# Designing a minibinder against a HypC/HybG/HupF chaperone

The target is a bacterial HypC/HybG/HupF family hydrogenase formation chaperone.

Target sequence: MCLAIPAKVISVEGKLATVELAGTRAQARLDALGEEVRAGDWLLIHTGFAIRRLDPQDAQETLKLFDELFSSLEREDAG

Starting binder sequence: SEEIKKKVKEKMHKILDEIKKAHPKNKAIRRAVRMFKEMIDEAIDEVVEKVEESGEEISDEELERRAMNAAKMYLALFRRMVRRILARQ

Predicted structure:
Amino acid sequence: MCLAIPAKVISVEGKLATVELAGTRAQARLDALGEEVRAGDWLLIHTGFAIRRLDPQDAQETLKLFDELFSSLEREDAG
Amino acid sequence: SEEIKKKVKEKMHKILDEIKKAHPKNKAIRRAVRMFKEMIDEAIDEVVEKVEESGEEISDEELERRAMNAAKMYLALFRRMVRRILARQ
């Protein structure tokens, strides 16, 4: 199961958005969205497809949740 | 195909391993590398499987580009996690 990842829209051309997270640029396909997307919007992305828009606050909270989840999953059974 | 999946996975694993080697005593980073290798492998598999199942006709180059693109998003999330782990120490 792959996580869906928030990323910020940099530009849009047709059904393809250029997005950015943590200095990394990638592309998101917009085929599944029923709304227009503009630069500055946040998208939730799964395997290259935008599956919905996010408010900026929701995007930041999702990223913070990932930070906490991965940190809290430290287990000593590997060491 | 299978060759494209292996190629992209190997590229991503090399990047993650380099970061692991830069922080050899950090157990949190070591666990993050292991977890993200698995997530990236699954993401790459899923991209290829969805294209094959859809019957979409695309070149090998385009398939590789889509797989790399999906993997890069997980790499970005991984980098964010590493930065936050290091900031807490």

All structures and effects on binding are computed predictions, untested by experiment.

## Contacts along binder helices 2 and 3

The first mutant is E42G/E46W/K72R/M81L. Binder residues E42 and K72 hydrogen-bond to the target backbone at M1 and R25, while E46 and M81 touch target T47 and F70. Its predicted interface is far worse than that of the template, meaning the best design so far, here the starting binder. No reliable pose emerges, and no single substitution can be blamed.

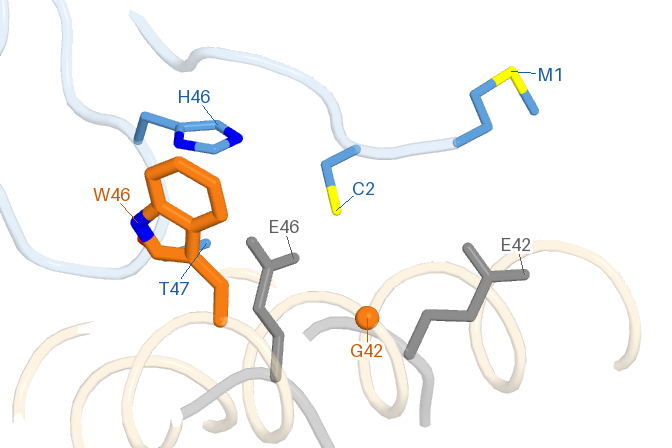
E46W and E42G near target M1, C2 and T47, with old side chains gray, new ones orange and target residues blue. In every panel, a dashed line is a polar contact in that particular model; the description keeps to bonds found in a majority of the models.

R31L/A43L replaces an arginine paired with target D77 and an alanine grazing target C2 and T47. Modeling flags a large possible loss of affinity. The binder's placement is uncertain; a lost salt bridge or crowding could be responsible.

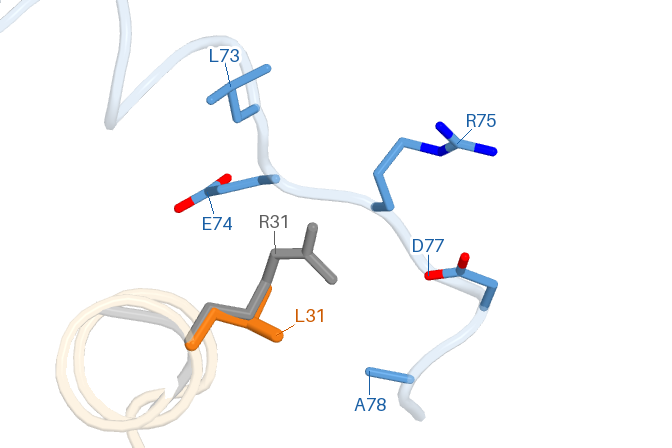
R31L overlaid on the template's pose, near target E74 and D77.

In K27R/R66Q/L77K/R84A, K27 has no lasting contact, R66 lies near target R29, L77 rests against target I5, F66 and F70, and R84 pairs with target D67. Introducing the set is predicted to lower affinity sharply. No dependable complex results, plausibly because lysine brings charge into a hydrophobic patch.

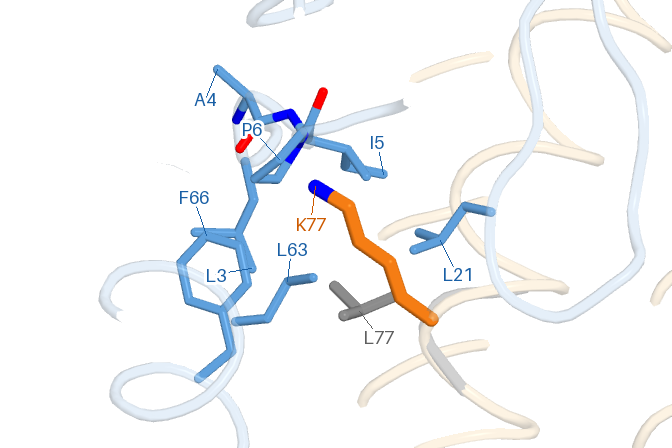
L77K overlaid on the template's pose, near target I5, L21 and F66.

## Helix 3 against the target's strands

M73K replaces a methionine nestled against target I5 and A26. The modeled interface is likely far worse than the template's. The pose is unresolved, but the cost of burying a charge is a reasonable explanation.

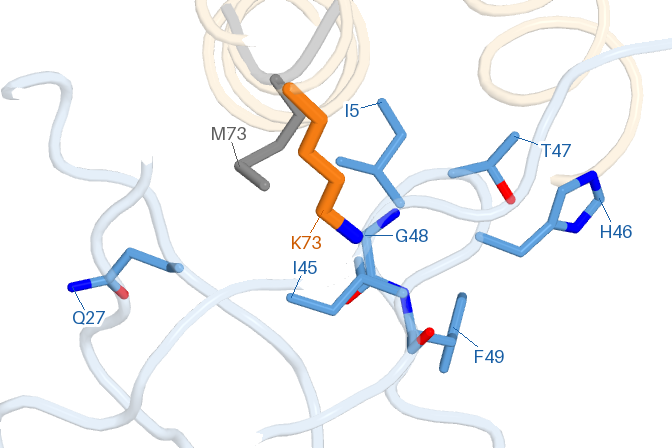
M73K overlaid on the template's pose, near target I5 and I45.

M73Q puts a neutral amide at the same site beside target I5 and A26. The prediction points to a large affinity loss. Glutamine touches target L21 and A26 and hydrogen-bonds to the target's Q27 backbone, but leaves target I5. The new bond apparently cannot replace nonpolar packing.

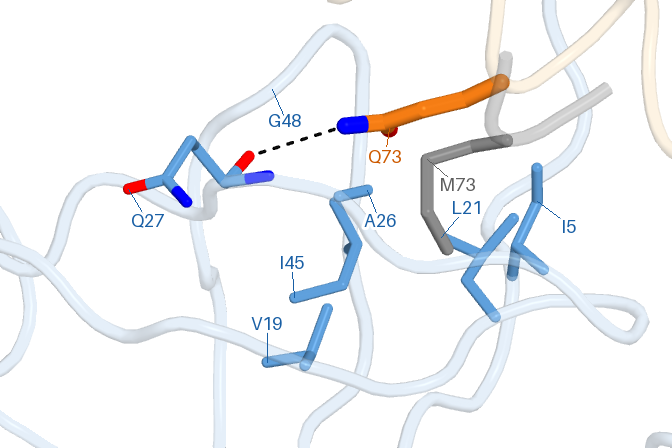
M73Q among target I5, L21, A26 and Q27.

R66E/N69D alters the arginine near target R29 and an asparagine that touches target A26 and bonds to the target's Q27 backbone. Introducing both is expected to weaken binding greatly. No credible pose remains. Glutamate should suit a neighboring arginine, but aspartate lacks asparagine's side-chain hydrogen-bond donor, which may matter more.

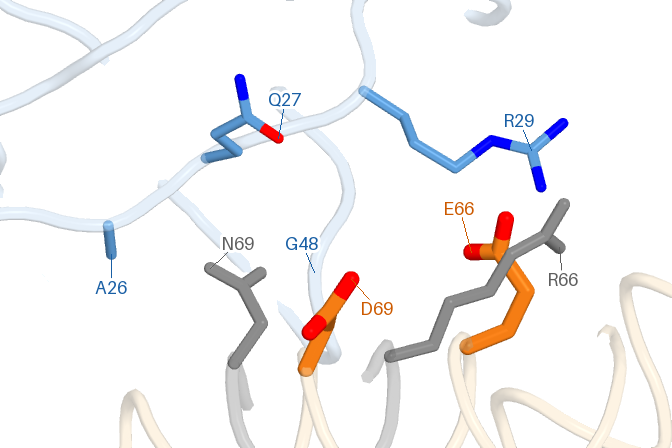
N69D and R66E near target A26, Q27 and R29.

K72L replaces a lysine bonded to the backbone of target R25. The predicted interface is better than the template's. Leucine lies against target T24, whose methyl group may favor a nonpolar neighbor, and binder E46 and M73 gain contacts with target C2 and I45, respectively. This mutant becomes the template.

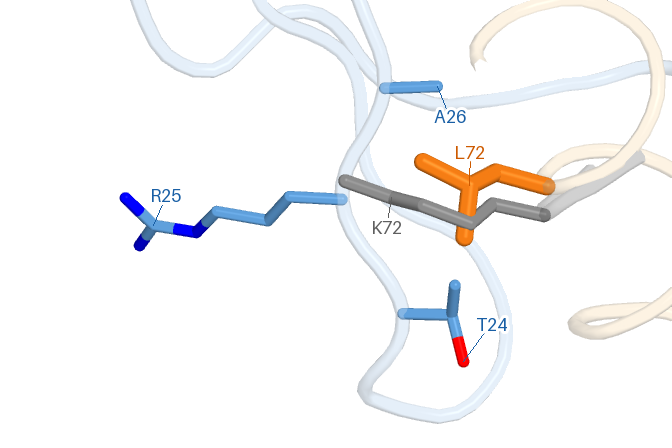
K72L beside target T24, R25 and A26.

K50E/M73F changes a lysine bonded to target T47 and the methionine touching target I5, A26 and I45. Modeling signals a possible affinity gain. E50 only brushes target T47, while F73 keeps methionine's partners and adds target V19. Fuller packing is a plausible cause, though neither substitution is tested alone. Both carry forward.

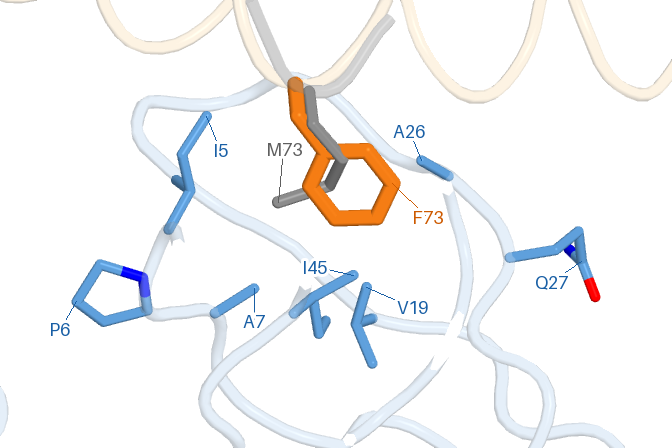
M73F among target I5, V19, A26 and I45.

## The target's N-terminus and neighboring hydrophobic patch

In Y74K/R79I, the original tyrosine contacts target L3 and I5 and bonds to that leucine's backbone, while R79 bonds to target T24. Introducing the pair lowers predicted affinity steeply. The model finds no convincing placement; lysine may be a poor substitute for a ring on this nonpolar surface.

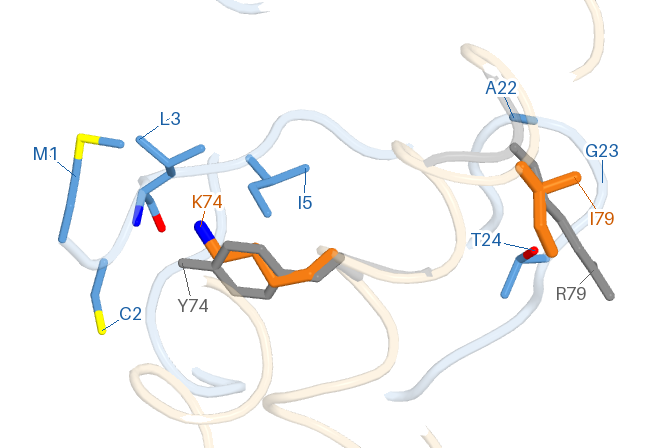
Y74K and R79I overlaid on the template's pose, near target L3, I5 and T24.

A43F/N69D/Y74E/R80A changes A43 beside target C2, the residues bonded to target Q27 and L3, and R80, which touches target L63 and pairs with target D67. The computed interface is far poorer than the template's. With several contacts at risk and no reliable pose, the causes cannot be separated.

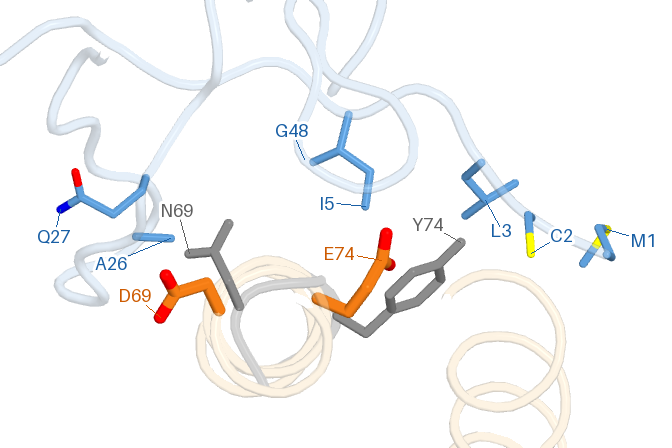
Y74E and N69D overlaid on the template's pose, near target L3, I5 and Q27.

Y74F/R79Y again changes the residues bonded to target L3 and T24. Modeling flags a large possible drop in affinity, and the pose is uncertain. Phenylalanine keeps the ring but lacks the hydroxyl, suggesting that tyrosine's hydrogen bond matters, although R79Y could also be responsible.

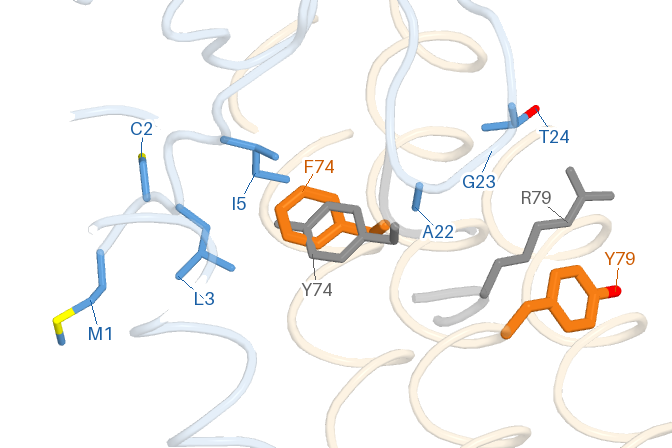
Y74F and R79Y near target L3, I5 and T24.

F73I replaces the ring lying against target I5, V19, A26 and I45. Introducing it is predicted to reduce affinity greatly. Isoleucine retains target I5 and I45 alone, and binder N69's hydrogen bond shifts off the backbone of target Q27. Hydrophobicity seems insufficient: a side chain branched at its beta carbon may fit poorly.

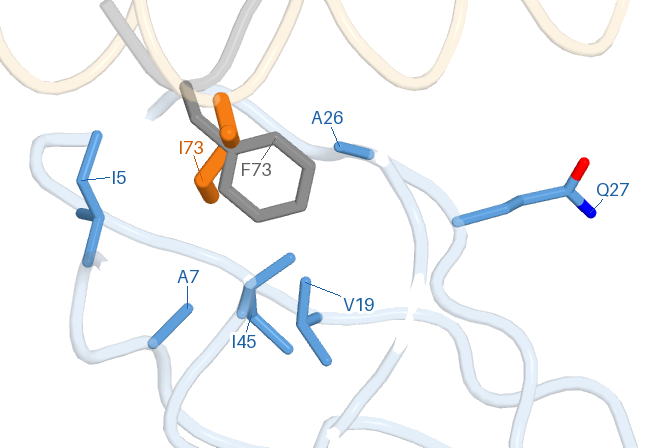
F73I among target I5, V19, A26 and I45.

Y74R/R80I exchanges the tyrosine on target L3 and I5 and the arginine on target L63 and D67. The predicted interface falls far below the template's. No trustworthy pose emerges, perhaps because charge enters a nonpolar site while a salt bridge disappears.

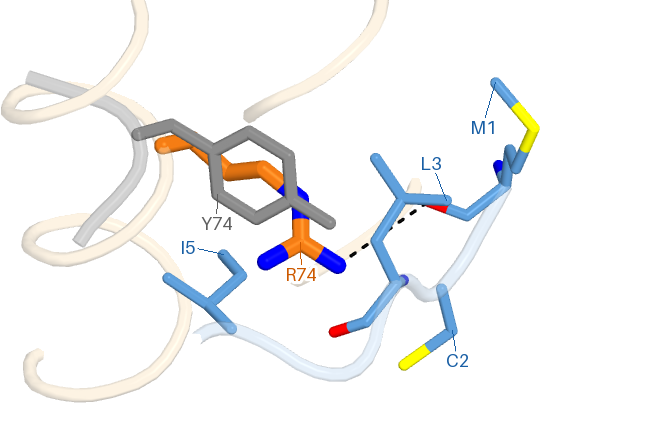
Y74R near target M1, C2, L3 and I5.

## The target's helical face

L77V shortens a leucine touching target I5, L21, F66 and F70. The model indicates a possible affinity loss. Valine keeps these partners except target L21, suggesting that reach matters, although binder R31 also loses its salt bridge to target E74.

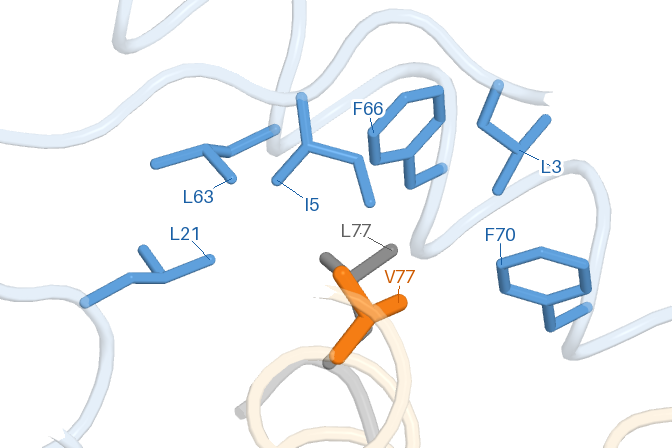
L77V among target I5, L21, F66 and F70.

N69D/Y74L/A76G/R84Q alters the residues bonded to target Q27 and L3, an alanine against target L21 and T24, and an arginine paired with target D67. Introducing them is expected to cut affinity severely. Both backbone bonds vanish, L74 retains target I5, G76 makes little contact, and Q84 hydrogen-bonds to target D67. The weakened polar anchoring may explain the result.

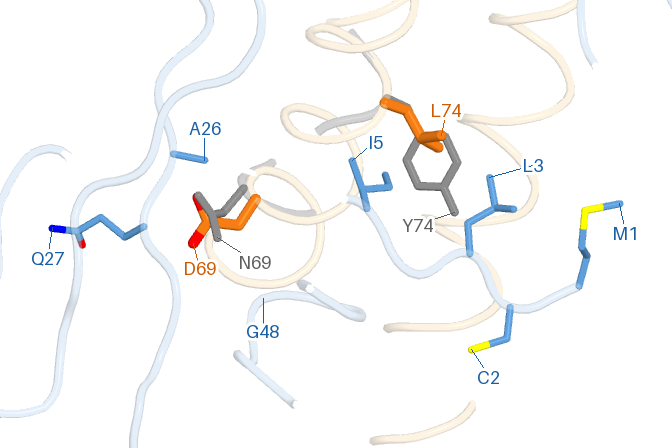
Y74L and N69D near target L3, I5 and Q27.

R34M replaces an arginine paired with target D77. The modeled interface is likely worse than the template's. Methionine finds no stable partner, and binder R31 loses its bridge to target E74, so this acidic stretch appears to favor positive charge.

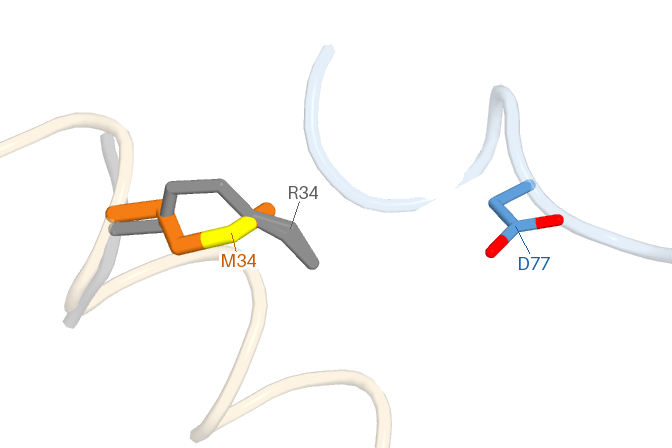
R34M near target D77.

## Target loops and adjoining surfaces

R79E/R88Y changes arginines that hydrogen-bond to target T24 and pair with target E74, respectively. The prediction flags a large affinity loss. E79 keeps its bond, but Y88 has no steady partner, and binder R31 and R34 lose their salt bridges. Weaker charge pairing with the target helix is a likely contributor.

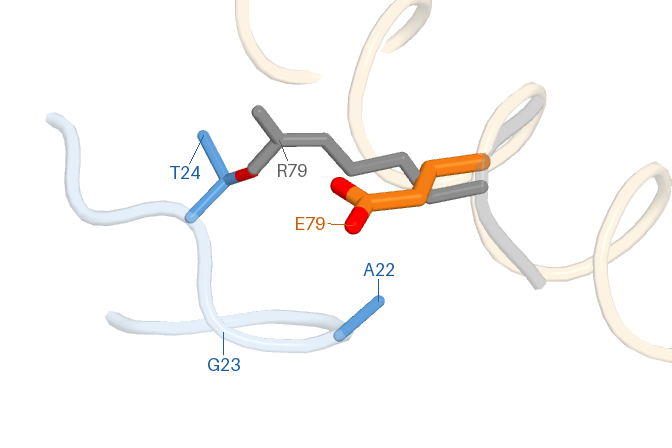
R79E beside target A22, G23 and T24.

In E42D/A43V/F73L/A76G, E42 bonds to the target's M1 backbone, A43 grazes target C2, F73 contacts target I5, V19, A26 and I45, and A76 meets target L21 and T24. Introducing the set raises predicted affinity, and it becomes the template. D42 keeps the bond, V43 packs against target C2 and T47, and although G76 makes little contact, binder L75 reaches target T24. L73 gives up target V19 but, unlike isoleucine, retains target A26. Packing gained at the loops may help, but no substitution can be credited alone.

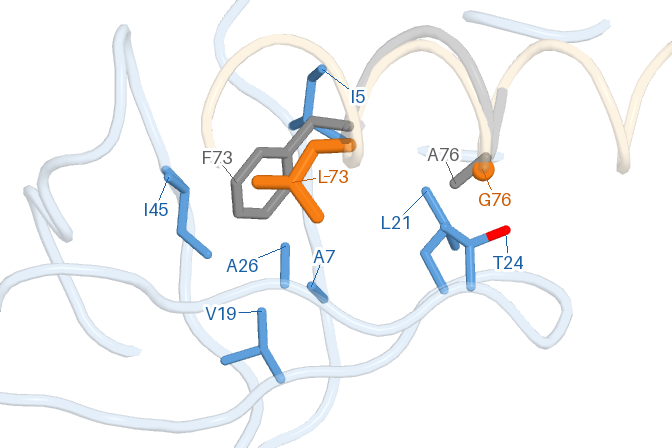
F73L and A76G among target I5, L21, T24, A26 and I45.

R66Y/R79L replaces one arginine near the like-charged target R29 and another now only skimming the target's A22 to T24 segment. The predicted interface about equals that of the template, which is retained. Y66 lies against target R29 and L79 scarcely meets target T24. Binder L77 regains target F66 while binder L75 leaves target T24, so gains and losses may cancel.

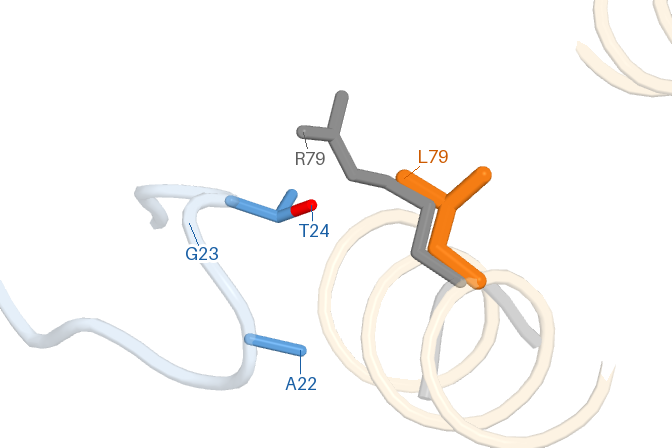
R79L beside target A22, G23 and T24.

## The interface as a whole

The best design carries E42D/A43V/K50E/K72L/M73L/A76G and is predicted to bind far better than the starting binder, in a confidently modeled complex.

Final binder sequence: SEEIKKKVKEKMHKILDEIKKAHPKNKAIRRAVRMFKEMIDDVIDEVVEEVEESGEEISDEELERRAMNAALLYLGLFRRMVRRILARQ

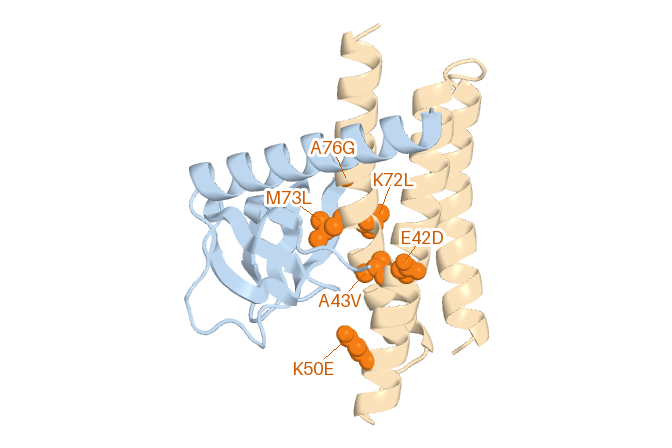
The final complex, with the target pale blue, the binder pale orange and side chains that differ from the start as orange spheres.

The predictions favor a nonpolar center on binder helix 3. Position 73 accommodates methionine, and phenylalanine or leucine in the improved designs, against target I5, A26 and I45. Leucine suits position 72 beside target T24 and position 77 against target I5, L21 and F70. Binder M35, F36, M39 and M81 also surround target F70.

Around this center, the favored designs hydrogen-bond to the target backbone through N69, Y74 and an acidic residue at 42. Every mutant replacing N69 or Y74 is predicted to bind much more weakly, though each includes other substitutions. Binder arginines 31, 34, 80, 84 and 88 complement target D67, E74 and D77, with only R34 tested alone.

The predictions argue against lysine, glutamine or isoleucine at binder position 73, against shortening L77, and against giving up the backbone hydrogen bonds or the arginines facing the target's acidic helix.